# Designing a minibinder against Brassicaceae carbonic anhydrase

The target is a carbonic anhydrase from Brassicaceae, with this sequence: MVVSSISRKKPSLYNALAKSQNPKFLVFACSDSRVSPSHILNFQPGEAFEIRNIANMVPLFDKTQHSGAGAAMEYPITKLNVENILVIGHSRCGGIKALMSIEDDAAPNKSVFIENWVKIGTSAKNKIKEEFKDLSFEEQCTHCEKEAVNVTLGNLLSYPFVRERVEKGKLALRGAHYDFVDGTFELWELDVKTTPAFAFS

The starting minibinder is: RIRRRLERLMRRYPDDKPFQPFLDLVMFLYDRYVERQGADDDSGVAMLLEKEGDRLRVIISLGGNPEALRRRRRRRRR

Backbone model:
Amino acid sequence: MVVSSISRKKPSLYNALAKSQNPKFLVFACSDSRVSPSHILNFQPGEAFEIRNIANMVPLFDKTQHSGAGAAMEYPITKLNVENILVIGHSRCGGIKALMSIEDDAAPNKSVFIENWVKIGTSAKNKIKEEFKDLSFEEQCTHCEKEAVNVTLGNLLSYPFVRERVEKGKLALRGAHYDFVDGTFELWELDVKTTPAFAFS
Amino acid sequence: RIRRRLERLMRRYPDDKPFQPFLDLVMFLYDRYVERQGADDDSGVAMLLEKEGDRLRVIISLGGNPEALRRRRRRRRR
Repeated sequence: MVVSSISRKKPSLYNALAKSQNPKFLVFACSDSRVSPSHILNFQPGEAFEIRNIANMVPLFDKTQHSGAGAAMEYPITKLNVENILVIGHSRCGGIKALMSIEDDAAPNKSVFIENWVKIGTSAKNKIKEEFKDLSFEEQCTHCEKEAVNVTLGNLLSYPFVRERVEKGKLALRGAHYDFVDGTFELWELDVKTTPAFAFS
Repeated sequence: RIRRRLERLMRRYPDDKPFQPFLDLVMFLYDRYVERQGADDDSGVAMLLEKEGDRLRVIISLGGNPEALRRRRRRRRR
């Protein structure tokens, strides 16, 4: 593939990008091949710093572990000064399905990376299993996809450089859910203000 | 049409600090979506904005299917 043919489509954009980048967004999304954030949200090159992993998760802050994840967050937040963190869950997430399938009384798992990773979302699983115990497994997974986003948002606040900027009003945390089955994109933030419902078409 | 309605909402609640940045983000995403459609109108986009518990929340139809928004609203009422 010839890289120069890509830059010829938008030469003024890539000339500016060659000098620096100034993204407004840090985006966490799943590695799932169906849910590229730039495709979903039509981000142009340079607008979003993207971190993709299984089930769009962030572990609790721990300087001794997850140094790659820590660096991937620290750079856009402290060096590029992104203004928004957007965590995008999605429909039919295989990582959430794996999380919801873990048996509580199962023997210790045999060195499976995926299972240990998705357990970051265990509090979401527990909440959904309790709150929606009468729903089908598939419906529970859909709820857990959204609740696990909230777990990730909470875990992001355990990072000192995130919490400081949120408290100062310089950084906003947003949750989202992309449903490629229905063709919908849901966006939310944790705020207590009352707002009437509006529908537009 | 949707852009004008969002602009009116922003003007109606000018001092609502959490609401204004949220609506700015919604406006940005909406504009990107219209650009992606390649059309000179927003007939392929539908939107529902609401409060759910502690959250301000919007659902945007990414294929312009109003029935998808109605199905999602009905499921949430269950």

All structures and binding changes described here are computer predictions, not laboratory measurements.

## Candidate 1: F22->W

Binder F22, in helix 2, rests against target L187, W188 and E189. With F22->W, predicted binding deteriorates versus the current lead, which is the starting design.

The tryptophan also reaches target R174, but binder L56 loses its backbone hydrogen bond to target E189, and binder V58 leaves target L187. The larger ring probably pushes the neighboring strand away.

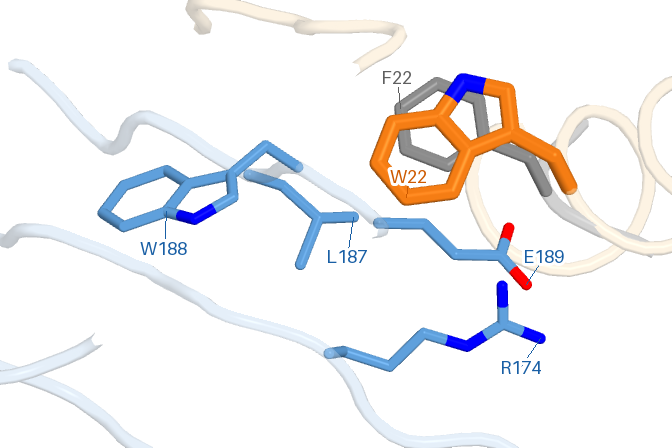
F22->W beside target R174, L187, W188 and E189, with the old side chain gray, the new one orange and target residues blue. The close-ups each come from a single predicted structure, whose polar contacts are dashed; the text counts only contacts that most of the models share.

## Candidate 2: D54->Y

Binder D54, in the loop before strand 2, makes a backbone hydrogen bond with target D191. In the model, D54->Y seems unfavorable to binding.

The tyrosine cannot be placed reliably, so its contacts offer no explanation. A bulky ring may suit this short turn poorly.

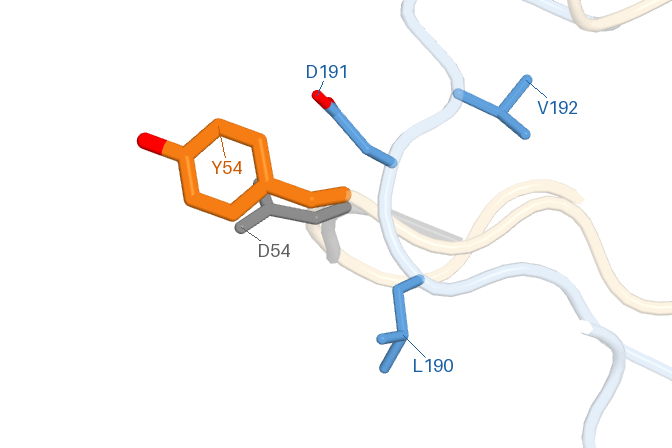
D54->Y near target L190, D191 and V192.

## Candidate 3: R5->H

Binder R5, in helix 1, lies against target F200. Engineered into the current lead, R5->H is predicted to loosen binding.

Histidine still touches F200, while binder K51 loses contact with target T194. Binder E52 also moves away from the like charge of target E186, which should if anything help, so the cause is unclear.

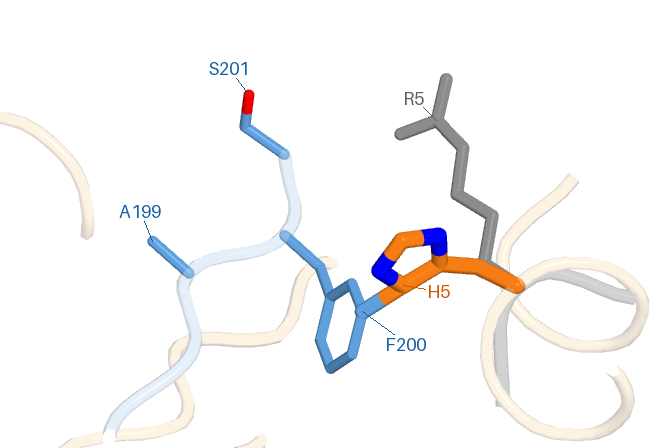
R5->H near target A199, F200 and S201.

## Candidate 4: R5->W

The same binder arginine, still against target F200, now becomes tryptophan. R5->W is computed to be affinity-neutral, and the lead stays unchanged.

Tryptophan finds no lasting partner, and binder M47 stops packing against F200. Since histidine keeps its contact and fares worse, touching F200 from this position seems to matter little.

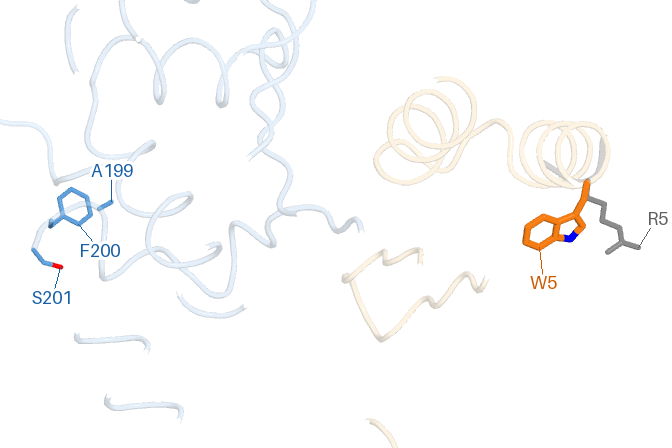
R5->W near target A199, F200 and S201.

## Candidate 5: L29->M + I59->S

Binder L29, in helix 2, touches target L41, while I59, in strand 2, covers target T184 and E186. The double variant is expected to bind less avidly than the current lead.

Methionine keeps L41 and adds target F185, but serine only grazes F185 and E186. The binder shifts, losing contacts with target F198 and F200. Removing a branched, strand-favoring side chain may be costly, though either replacement could be responsible.

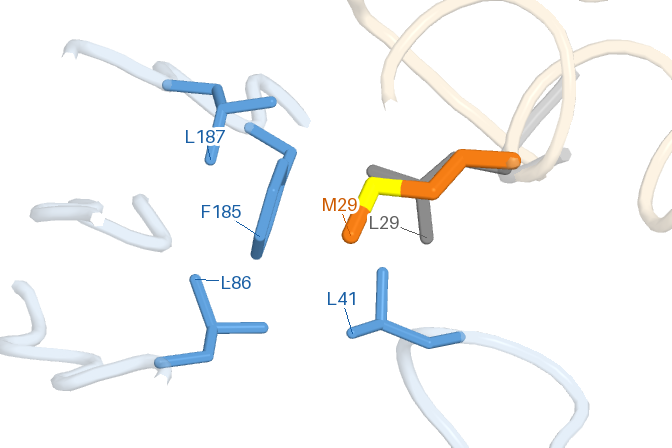
L29->M among target L41, L86, F185 and L187.

## Candidate 6: R55->D + L56->F

In binder strand 2, R55 lies along target W188, E189 and L190. L56 touches target T195 and makes a backbone hydrogen bond with E189. In comparison to the current lead, the binder carrying R55->D + L56->F shows a predicted gain in affinity and becomes the new lead.

Phenylalanine keeps that bond and packs against E189, while aspartate just brushes target D191. The ring may seat the strand better, but neither replacement is tested alone. The binder shifts and gives up the same F198 and F200 contacts as candidate 5, suggesting that they are dispensable.

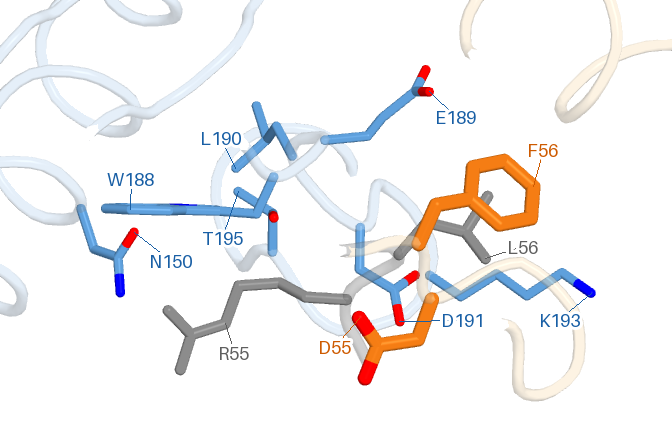
R55->D + L56->F near target W188, E189, L190, D191 and T195.

## Candidate 7: R32->Y

Binder R32, in helix 2, forms a salt bridge with target E47, and both packs against and hydrogen-bonds to target N42. With R32->Y, predicted binding deteriorates sharply.

The model gives no dependable placement for the tyrosine. It lacks the positive charge that complements E47, and losing that pairing is a plausible cause.

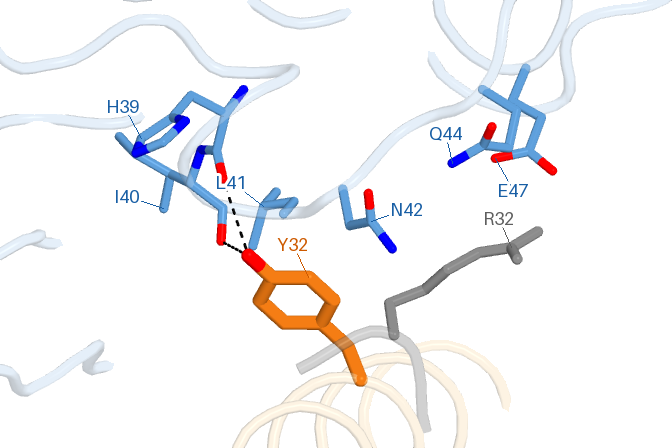
R32->Y near target L41, N42, Q44 and E47.

## Candidate 8: L25->V

Binder L25, in helix 2, contacts target F25, R174 and L187. L25->V appears favorable to binding in the model and is carried forward.

Valine keeps target F25 and R174 but no longer reaches L187. The binder shifts, and its F28 picks up target K24. A shorter hydrophobic side chain may let the helix settle more comfortably.

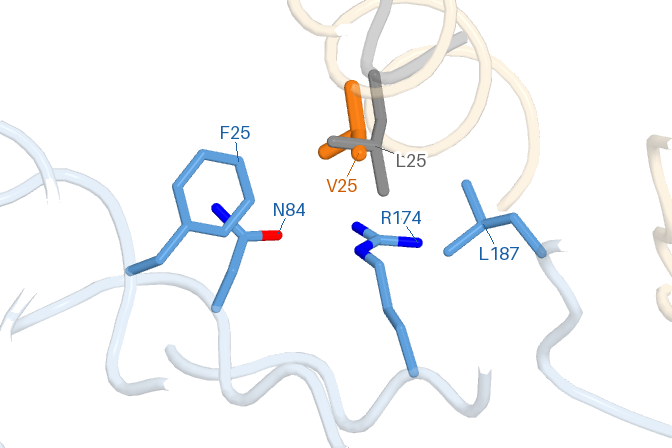
L25->V among target F25, N84, R174 and L187.

## Candidate 9: L49->Q

Binder L49, in strand 1, has no persistent target contact in the current lead. Engineered into that lead, L49->Q loosens predicted binding greatly.

Glutamine makes no lasting contact either. Binder R36 gains packing against target H39, but binder F28, L29 and V58 lose target K24, F185 and L187, respectively. The leucine may support the binder's own hydrophobic core, which a polar amide would disturb.

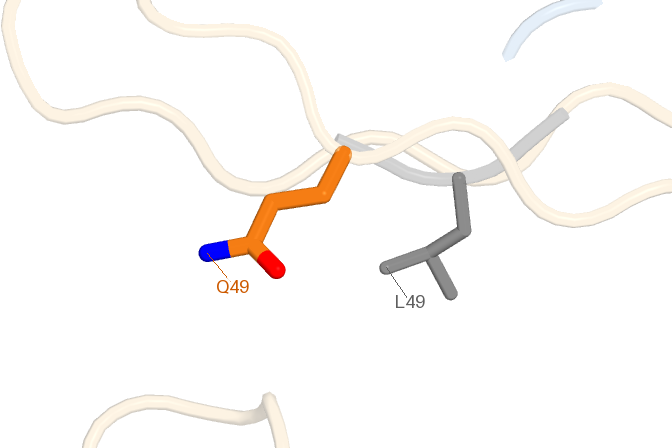
L49->Q, with the old binder laid onto the new pose and no target residue close enough to draw.

## Candidate 10: R73->Q

Binder R73, in helix 3, has no regular partner on the target. R73->Q is an affinity-neutral change in the prediction and is not kept.

Glutamine is equally unengaged, although binder L29 loses target F185. This positive charge seems to contribute little.

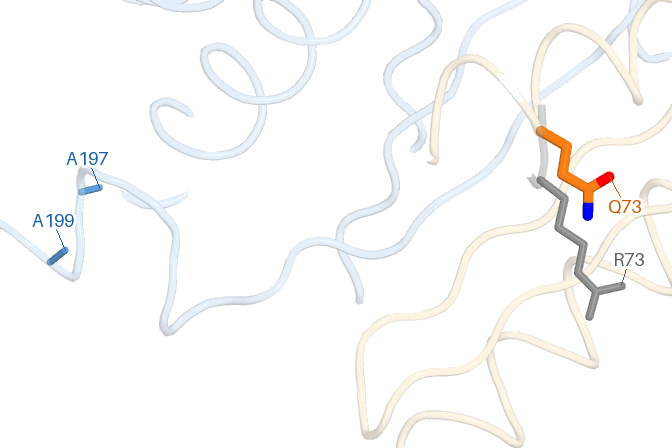
R73->Q near target A197 and A199.

## Candidate 11: L48->A + L62->P

Binder L48, in strand 1, makes no steady target contact. L62, in the loop after strand 2, touches target Y178 and shares a backbone hydrogen bond with target G183. The variant is expected to bind about as well as the current lead, which is retained.

Alanine skims target F198 and A199. Proline, which has no backbone NH, packs against G183 without the bond. Binder Y33 now hydrogen-bonds to the G183 backbone, and binder S61 takes over target T184 from I59. Such exchanges may offset the loss.

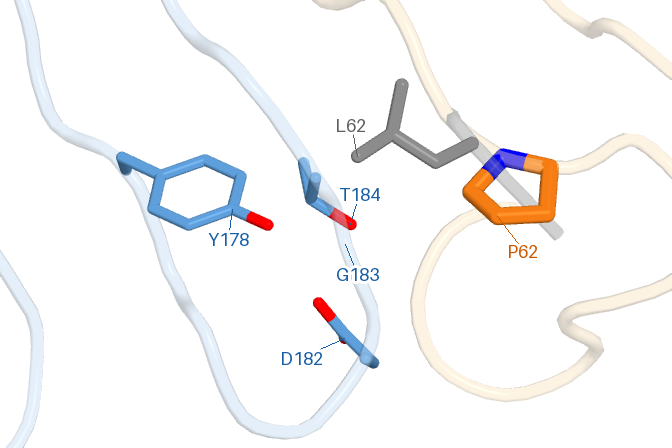
L62->P near target Y178, D182, G183 and T184.

## Candidate 12: R77->E

Binder R77, in the C-terminal tail, does not consistently touch the target. Compared with the current lead, R77->E shows no change in predicted affinity and is set aside.

Glutamate also stays free of the target, which probably explains why reversing the charge matters so little.

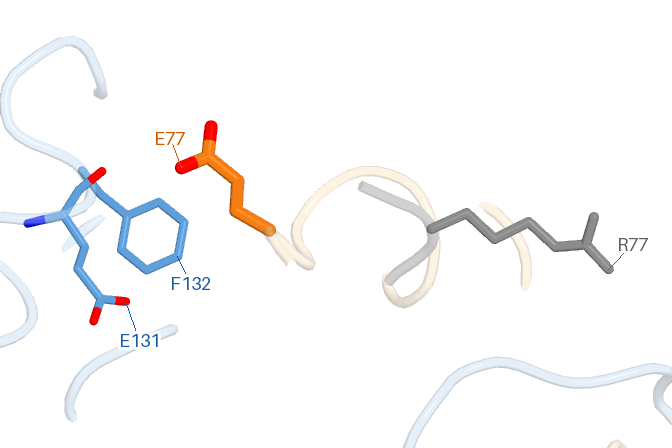
R77->E near target E131 and F132, with the old binder laid onto the new pose.

## Candidate 13: D54->G

In the current lead, binder D54 no longer has a stable target contact. With D54->G, predicted binding improves, and this design takes the lead.

Glycine lightly touches target E189, L190 and D191, and neighboring binder D55 gains a hydrogen bond to the D191 backbone. Glycine may ease the turn while removing a negative charge near acidic residues. Together with the earlier tyrosine result, this suggests that small size suits the position.

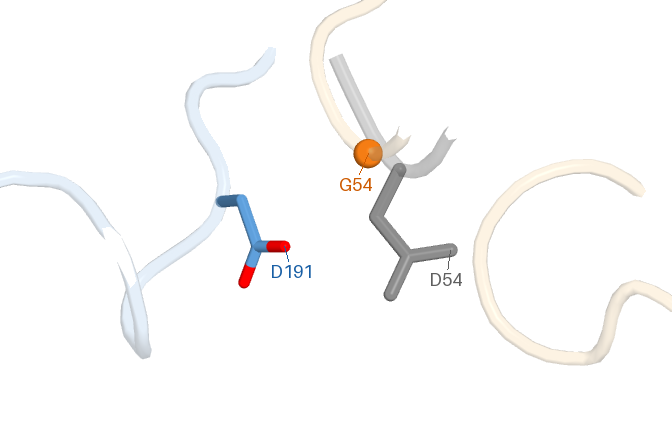
D54->G beside target D191.

## Candidate 14: F22->H + R36->M

Both positions lie in binder helix 2. F22 packs against target L187, W188 and E189, while R36 touches target N42 and hydrogen-bonds to the backbone of target H39 and I40. In the model, F22->H + R36->M seems strongly unfavorable to binding.

Neither new residue can be positioned with confidence. Histidine is more polar than phenylalanine, and methionine lacks arginine's hydrogen-bond donors. Either or both could account for the decline.

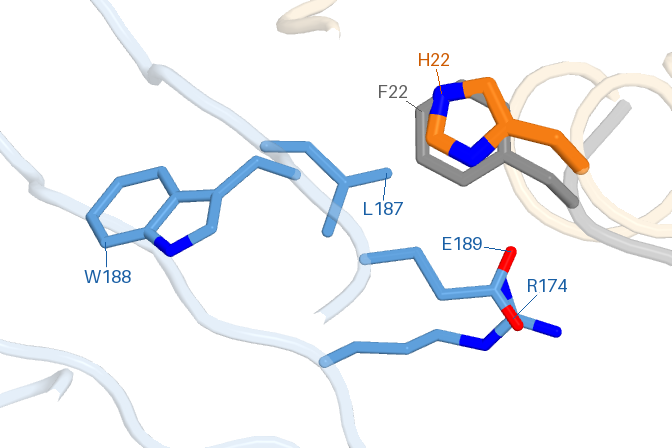
F22->H near target R174, L187, W188 and E189.

## Candidate 15: D55->W + L62->F

Binder D55 touches target L190 and hydrogen-bonds to the D191 backbone. Binder L62 packs against target G183 and shares a backbone hydrogen bond with it. Engineered into the current lead, D55->W + L62->F is predicted to loosen binding.

Tryptophan only grazes target E189 and D191. Phenylalanine preserves the G183 bond and packs against target F185. The lost bond to D191 is a possible cause, though the paired replacements cannot be separated.

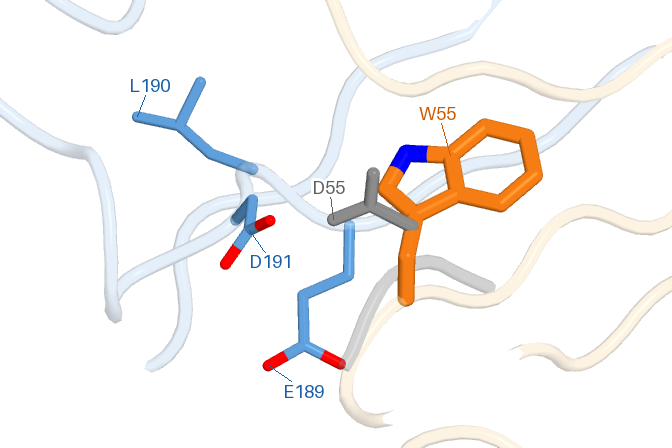
D55->W near target E189, L190 and D191.

## Candidate 16: P21->S + N65->K

Binder P21, in helix 2, scarcely touches target R174, and N65, in the loop before helix 3, has no steady partner. P21->S + N65->K is computed to enhance affinity and is adopted.

Serine hydrogen-bonds to R174, while lysine makes no lasting contact. Binder V25 loses R174, and binder R72 gains packing against target D179. The new hydrogen bond is an attractive explanation, but a contribution from the lysine cannot be excluded.

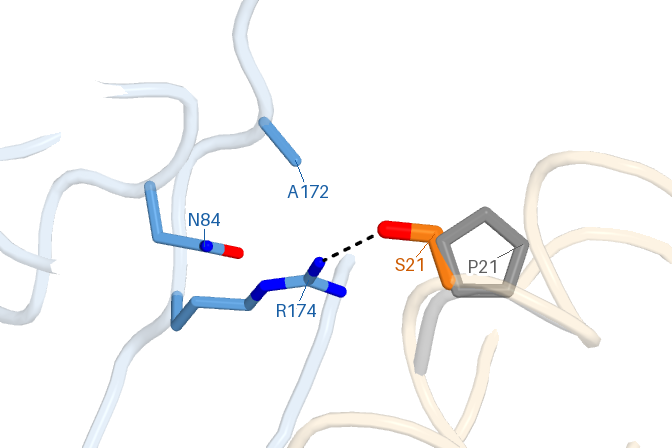
P21->S near target N84, A172 and R174.

## What this target wants from a binder

The best design carries P21->S, L25->V, D54->G, R55->D, L56->F and N65->K, and is predicted to bind far better than the start, with a confidently modelled interface.

Its sequence is: RIRRRLERLMRRYPDDKPFQSFLDVVMFLYDRYVERQGADDDSGVAMLLEKEGGDFRVIISLGGKPEALRRRRRRRRR

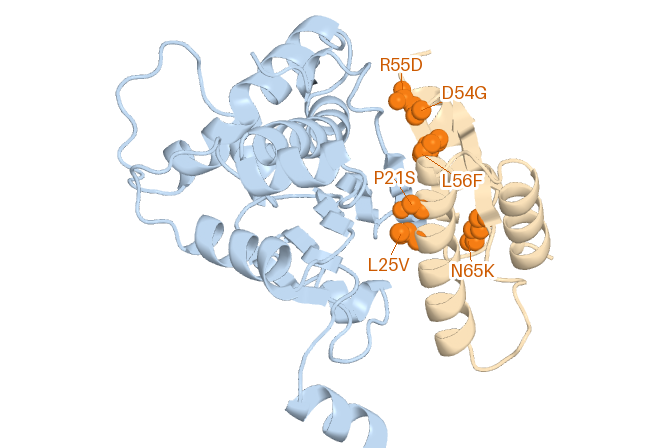
The final complex, with the target pale blue, the binder pale orange and side chains that differ from the start as orange spheres.

The predictions favor a binder strand paired with the target's own: binder F56, V58, I60 and L62 make backbone hydrogen bonds with target E189, L187, F185 and G183. Glycine suits position 54 in the preceding turn. Aspartate at 55 and phenylalanine at 56 are favored as a pair.

Along binder helix 2, the model favors hydrophobic side chains of fitting size: F22 against target L187 to E189, the compact V25 and aromatic F28 against target F25, and L29 against target L41. Polar groups border this patch, with binder S21 meeting target R174, R32 meeting E47 and N42, and R36 meeting the H39 backbone. Binder R57, R71 and R72 complement the acidic target residues E186, D182 and D179, although none of these arginines is varied.

The predictions argue against large rings such as tryptophan at binder position 22 or tyrosine at 54, against giving up the charge at 32, and against a polar residue at 49, which may support the fold from outside the interface. They show little to gain from altering the unengaged arginines at 73 and 77, or from holding on to target F198 and F200.